Minibinder design against N-acetylmuramoyl-L-alanine amidase

The target was N-acetylmuramoyl-L-alanine amidase from Bacteroidaceae.

Target sequence: MDTDSESNYHRSHRRCRRTRPERLYLMIMRTITLIIIHCSATPEGRRLDFETCRRDHIRHRGFTDIGYHFYITRDGEIHRGRPLEKVGAHCKNHNRHSIGICYEGGLSADCTPADTRTLMQKGSMLALLRELRLLFPKALIVGHHDLNPVKPCPCFDAVKEYRF

Starting binder sequence: MDVSKMSKEEVIELLLEGGGMAPDDVDARLEEYERTKDEEELFNFLKANFGDDFTEKQIKEIVKIIASN

Backbone model:
């Protein structure tokens, strides 16, 4: 909704001649109040690499890009998803004011909810969250379940874990 | 909510504001619909992303309204 209403300003400003807000300050930032942790609901023993996750979101959900801002594979690699300035597609009613981080996993081998984070994923998640807290110092870190209680995602208690 | 009485503009505004979807994703799908006129693809998108907000009958009506000139 914000795409069309902010394009009306001075024509003589050469840095800002687009229909969308191109002001450096406003272009970079949405107001971020939540950092929301997700899991991919991928059982142990199976893979959901970044490109497959992105393709699934585009093909099966019709998104323009992967819905998360970050995706952390089992080896701990952090993949950048949507740019931070773009609204994600990862948590209904909370996308506009949030950053979405998903880790590969969340189901045991028998497909039941479980905290399947590897040591490398735990380390990468913590490092990422410390960096994001510098950018968004007032944002609360929560799990998807904390906003949608019917879902077990992210299959661990993110509020308790990231109480720093 | 009786979507059958809504204008095309009202329906589009509802999708952009009401479902919690990223507006870029809604806009992109609507642009793709205008290019392809593929009502089934639009229906599938709406069912996948707004199925908790609208019944299947309402989604069919939304598609008909968007498809109208």
């Amino acid at each position: 909704m914000d795409t069309d209403s902010e394009s009306n300003y001075h024509r003589s400003h050469r840095r800002c001649r687009r229909t969308r807000p191109e002001r450096l300050y406003l272009m970079i930032m949405r107001t971020i109040t939540l950092i929301i942790i997700h899991c991919s609901a991928t059982p142990e023993g199976r893979r959901l690499d970044f490109e497959t996750c992105r393709r699934d979101h585009i093909r099966h959900r019709g998104f323009t890009d992967i819905g998360y801002h970050f995706y952390i594979t089992r080896d701990g690699e952090i993949h950048r998803g949507r740019p931070l300035e773009k609204v994600g597609a990862h948590c209904k009613n909370h996308n506009r004011h949030s950053i979405g981080i998903c880790y590969e996993g969340g189901l045991s081998a028998d497909c039941t909810p479980a905290d399947t984070r590897t040591l490398m994923q735990k380390g990468s998640m913590l490092a990422l969250l410390r960096e994001l807290r510098l950018l968004f110092p007032k944002a609360l870190i929560v799990g998807h379940h904390d906003l949608n209680p019917v879902k077990p995602c992210p299959c661990f208690d993110a509020v308790k874990e990231y109480r720093f | 909510m009786d979507v059958s009485k809504m204008s095309k503009e009202e329906v589009i505004e509802l999708l952009l504001e009401g479902g919690g979807m990223a507006p870029d994703d809604v806009d992109a799908r609507l642009e793709e619909y205008e290019r392809t006129k593929d009502e089934e693809e639009l229906f599938n998108f709406l069912k996948a992303n707004f199925g908790d907000d609208f019944t299947e009958k309402q989604i069919k009506e939304i598609v008909k309204i968007i498809a109208s000139n």

All structures and binding outcomes here were predicted by computation, and none was measured.

1. The first trial made the swap D27E in binder helix 2, where D27 had no stable contact with the target. D27E against the amidase: no appreciable predicted effect. The longer glutamate found no lasting partner either, and the starting design remained the parent sequence, the one on which the next swap was made.

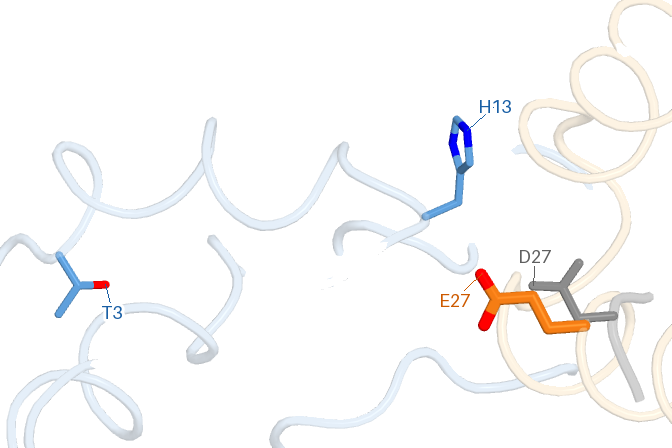
D27E with target T3 and H13, showing the old side chain in gray, the new one in orange and target residues in blue. Here and below, any dashes link polar atoms that lie close in one sampled model; the text counts only contacts that most of the models share.

2. G19Y+D25N changed a binder loop glycine that grazed target K92 and N93, and a helix 2 aspartate that packed against target F63, hydrogen-bonded to the backbone and side chain of target T64, and formed a salt bridge with target R82. With both applied, predicted binding was reduced. The binder could not be placed reliably. Losing the charge opposite R82 may have mattered, but the two swaps were not separated.

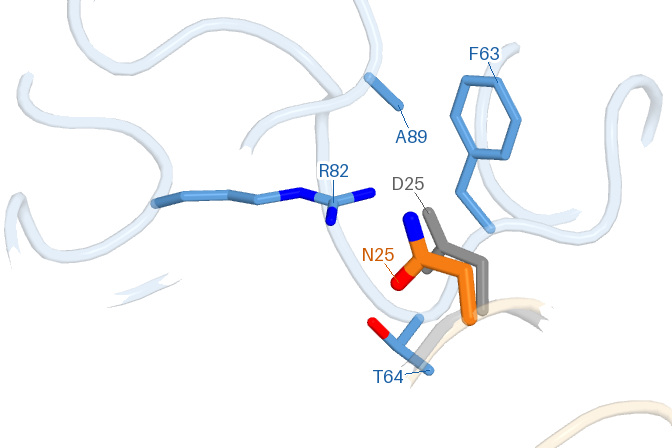
D25N, overlaid on the parent's pose, with target F63, T64, R82 and A89.

3. D25V replaced only that aspartate, the partner of target F63, T64 and R82. On this prediction, the swap would make binding weaker. No dependable pose emerged, probably because a valine side chain can supply neither hydrogen bonds nor a salt bridge.

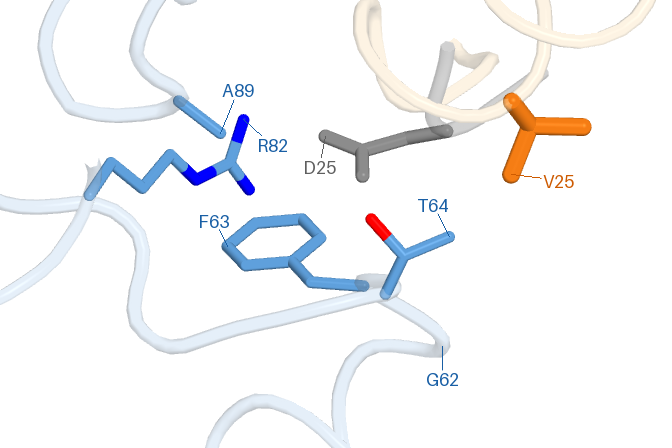
D25V with target G62, F63, T64, R82 and A89.

4. D25Y put an aromatic ring at the same site beside target F63, T64 and R82. The predicted effect on binding: unfavorable. The binder's placement was again uncertain, suggesting that a bulky, neutral side chain could not stand in for a compact carboxylate, even with a hydroxyl to offer.

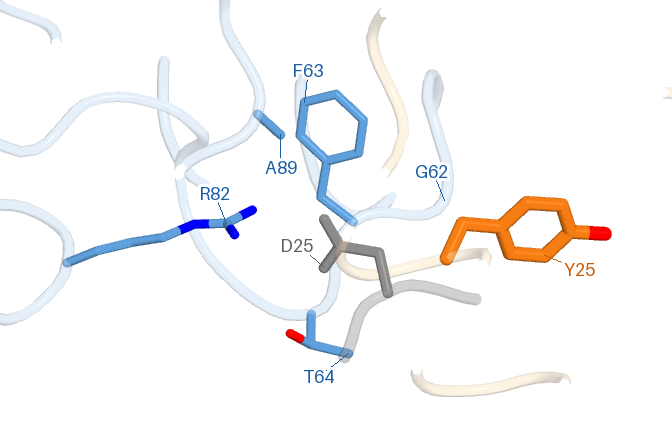
D25Y with target G62, F63, T64, R82 and A89.

5. G19H added a side chain to the binder glycine that brushed target K92 and N93. With it applied, modelled binding was maintained, and the parent sequence stayed unchanged. Histidine met the same residues just as lightly, so the loop apparently had room for it but gained nothing.

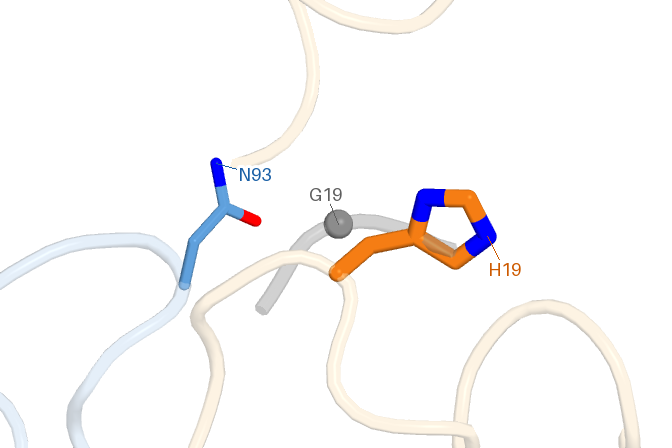
G19H with target N93.

6. E17D shortened a binder loop residue in marginal contact with target R96. On this prediction, binding would be little different, and the swap was not kept. The binder shifted and D17 held no steady contact, which suggested that the original touch had contributed little.

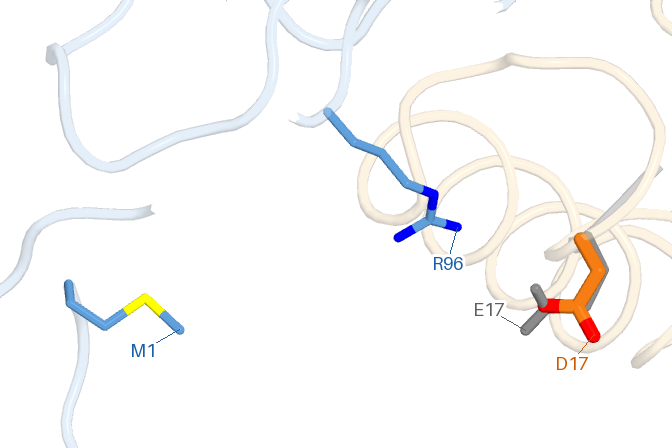
E17D with target M1 and R96.

7. E13R+N49H changed binder E13, a helix 1 residue with no persistent target contact, and N49 in helix 3, which hydrogen-bonded to the backbone and side chain of target R61. The pair's computed effect: neutral, leaving the parent sequence in place. In a shifted pose, R13 remained unengaged, while H49 kept the backbone bond and packed against target R61 and F63. That packing may have offset the lost side-chain bond.

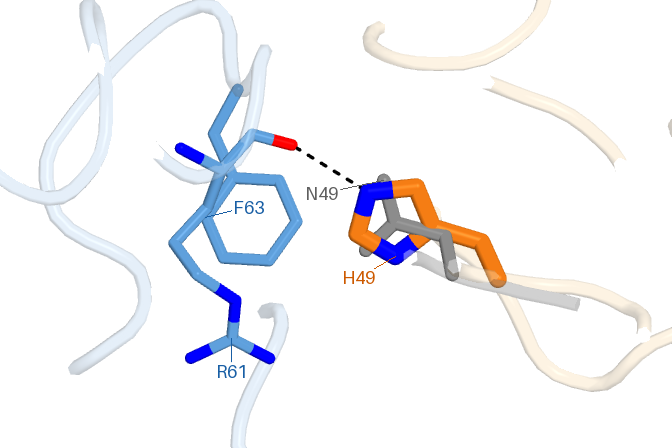
N49H with target R61 and F63.

8. A22D introduced a charge at a binder loop alanine that rested against target V87. With it applied, binding was expected to fall. No convincing complex was modelled. A carboxylate is costly to strip of water, and a nonpolar valine probably offered nothing in return.

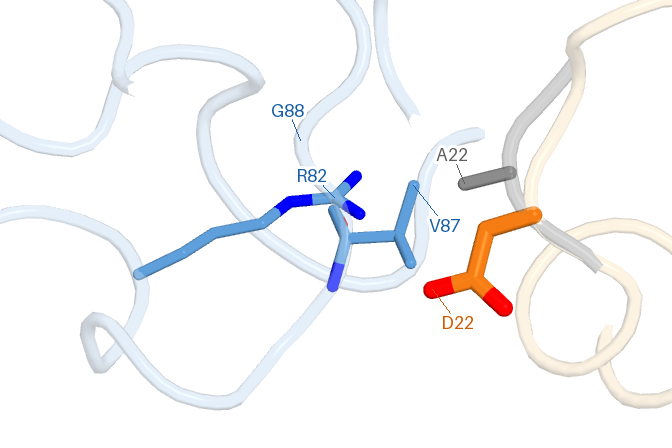
A22D with target R82, V87 and G88.

9. A48I enlarged a binder helix 3 residue that only skimmed target H60 and R61. On this prediction, A48I would make binding stronger, and it entered the parent sequence. Isoleucine touched the same residues just as faintly, so the contacts did not explain the gain.

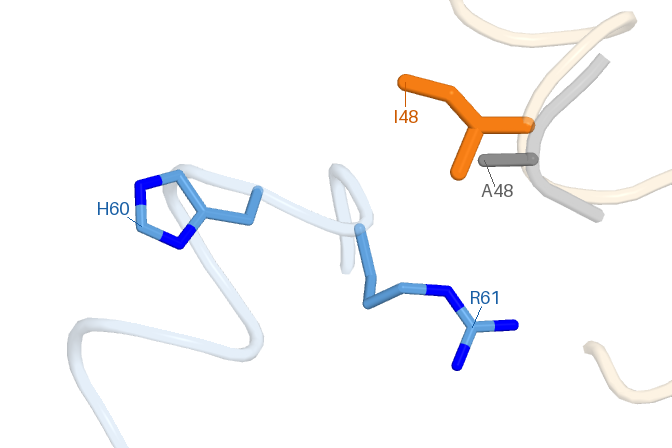
A48I with target H60 and R61.

10. A28I made the same substitution in binder helix 2, where A28 lightly touched target T64. The predicted effect relative to the new parent: unfavorable. Isoleucine did pack against T64, but its bulk may have crowded a residue that binder D25 also engaged. Added contact did not guarantee a better design.

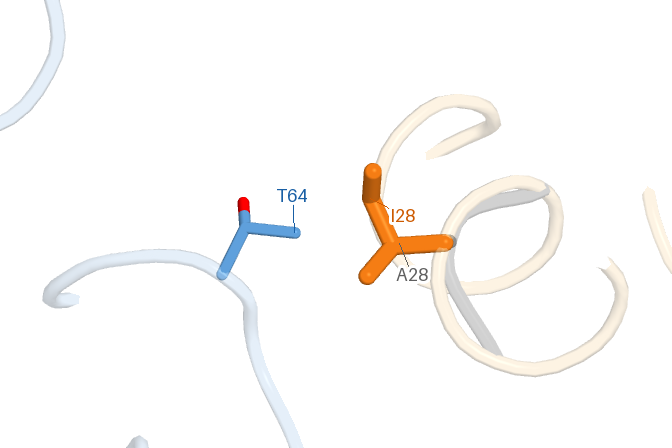
A28I with target T64.

11. N49M replaced the binder amide that hydrogen-bonded to target R61. With it applied, predicted binding was reduced. Methionine lay against target F63 without bonding to R61, and binder P23 lost its packing against target R96. Set beside the histidine variant, this suggested that F63 contact could not compensate once the backbone bond was gone too.

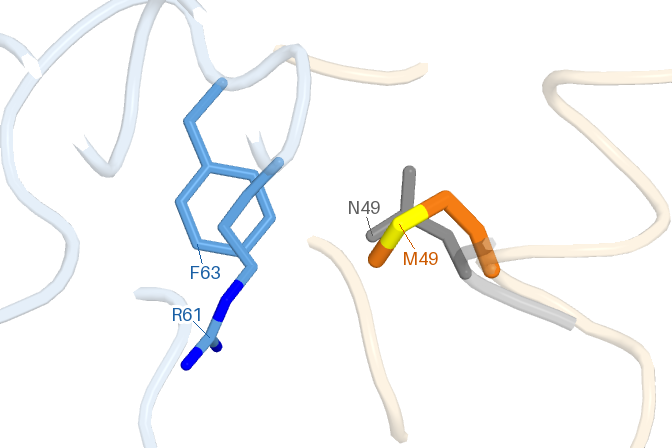
N49M with target R61 and F63.

12. G19Q+I48S altered two lightly engaged binder positions, G19 near target K92, N93 and N95, and I48 near target H60 and R61. On this prediction, the pair would make binding much weaker. The variant had no reliable pose. Giving up the beneficial isoleucine was a plausible contributor, but neither swap was tried alone.

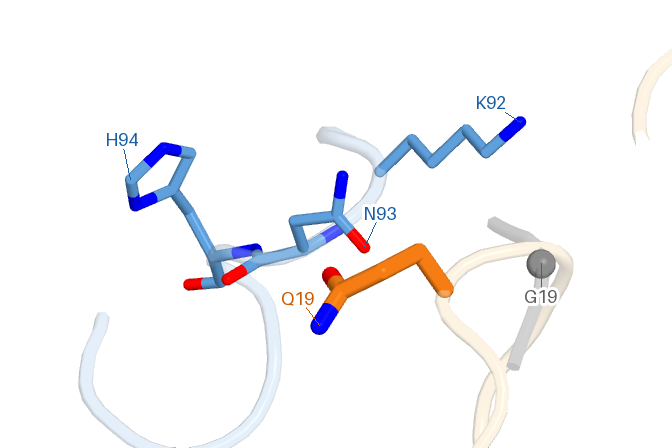
G19Q, overlaid on the parent's pose, with target K92, N93 and H94.

13. A22T placed a branched, uncharged residue where the binder's alanine met target V87. The computed effect on binding: strongly unfavorable. The binder found no well-defined placement. Since threonine carries no charge, size or polarity seemed a better common explanation for this result and that of A22D.

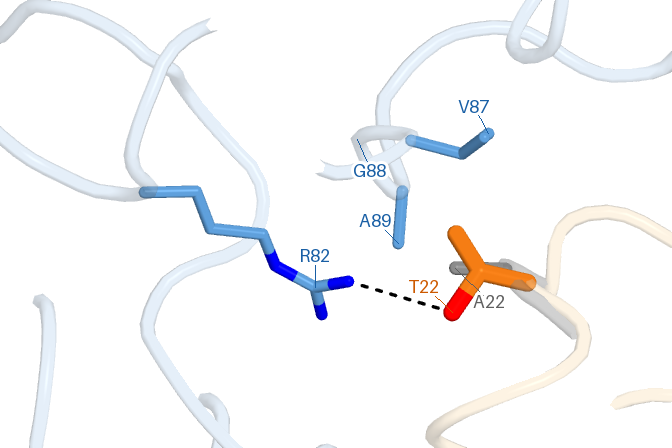
A22T with target R82, V87, G88 and A89.

14. A22E tried a longer, more flexible side chain at the same contact with target V87. With it applied, expected binding dropped sharply, and no trustworthy pose remained. All three replacements were larger and more polar than alanine, consistent with a snug, nonpolar site.

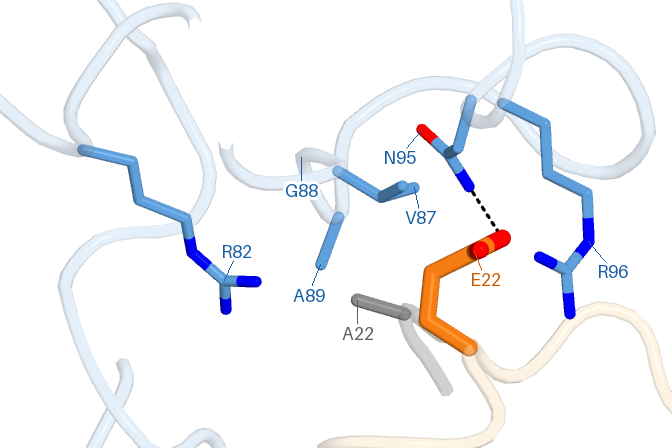
A22E with target R82, V87, G88, A89, N95 and R96.

15. G20P changed a binder loop glycine whose backbone hydrogen-bonded to target N95. On this prediction, G20P would strengthen binding, and it joined A48I in the parent sequence. Proline kept the same bond. With no new contact to account for the gain, its ring may have helped by holding the loop in a suitable shape.

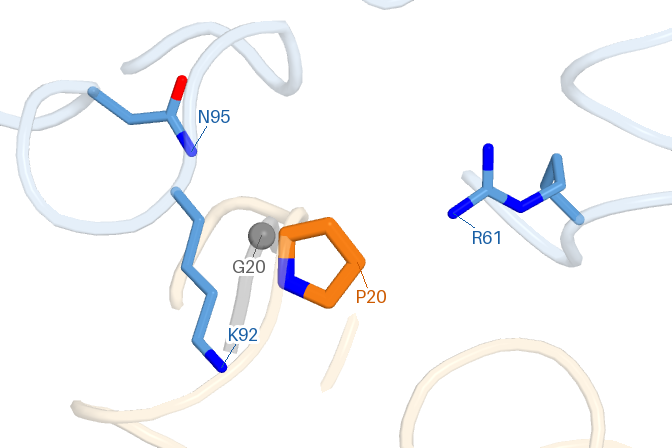
G20P with target R61, K92 and N95.

16. N49Q lengthened the binder amide that bonded to both the backbone and side chain of target R61. The predicted effect: unfavorable. Glutamine retained only the backbone bond, and binder F45 lost its packing against target G62. The extra methylene probably spoiled the spacing while preserving the chemistry.

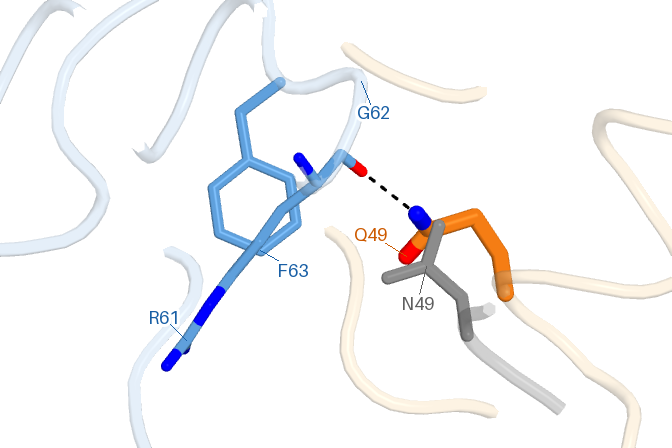
N49Q with target R61, G62 and F63.

17. D25S put a small polar residue in place of the aspartate that engaged target F63, T64 and R82. With it applied, modelled binding was greatly reduced. The complex could not be predicted with confidence. Every replacement tried here had removed the negative charge, pointing to the R82 salt bridge and its neighboring hydrogen bonds as a likely anchor.

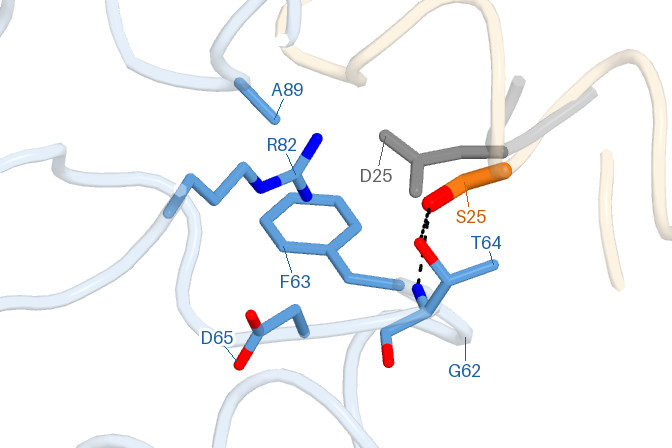
D25S with target G62, F63, T64, D65, R82 and A89.

18. D27Y+R29K changed two residues of binder helix 2, where D27 lacked a steady partner and R29 grazed target G62. On this prediction, the pair would make binding stronger, and both swaps passed into the parent sequence. Y27 remained unengaged and K29 still only grazed G62, so the contacts gave no explanation, and neither swap could be credited alone.

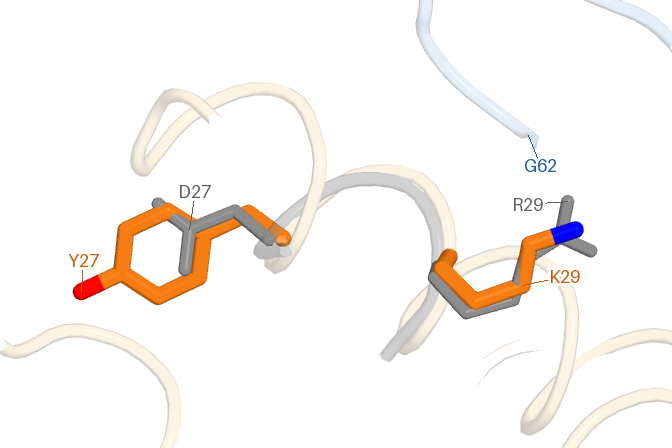
D27Y+R29K with target G62.

19. F45M exchanged a binder helix 3 aromatic, packed against target G62, for a flexible nonpolar chain. The predicted effect: favorable, and the swap was kept. Methionine packed against both target R61 and G62, perhaps following that surface better than a rigid ring could. The backbone hydrogen bond to target N95 also moved from binder P20 to G19.

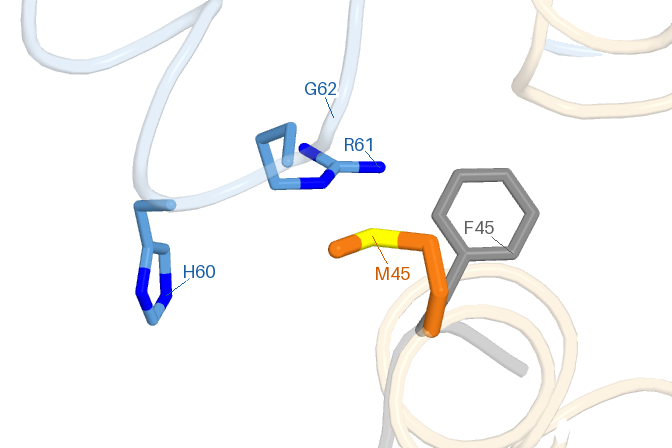
F45M with target H60, R61 and G62.

The best design carried G20P+D27Y+R29K+F45M+A48I. Its predicted binding was far better than that of the starting design, and its interface was modelled with confidence.

Final binder sequence: MDVSKMSKEEVIELLLEGGPMAPDDVYAKLEEYERTKDEEELFNMLKINFGDDFTEKQIKEIVKIIASN

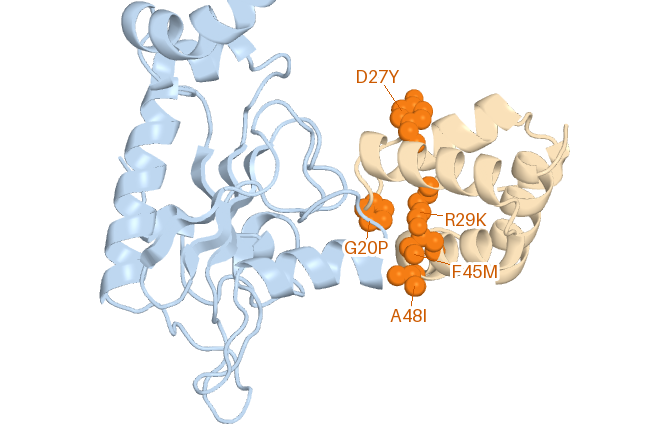
The final complex, with the target in pale blue, the binder in pale orange and side chains that differ from the start as orange spheres.

The predictions favored a binder that kept three short side chains: aspartate at 25 against target F63, T64 and R82, alanine at 22 against target V87, and asparagine at 49 against target R61, although histidine was tolerated there alongside E13R. Around these, binder D24 and D53 formed salt bridges with target K86 and K92, respectively, and binder P23 packed against target V87, though none of those three positions was varied. The backbone of binder L16, G18 and G19 hydrogen-bonded to target R96, N93 and N95, respectively.

Beyond that core, the predictions favored proline at binder position 20, a flexible methionine at 45 and, for reasons the contacts did not reveal, isoleucine at 48 and the Y27 and K29 pair. They argued against removing the charge at 25, putting larger polar residues at 22, using methionine or glutamine at 49, and adding the bulk of isoleucine at 28 beside target T64.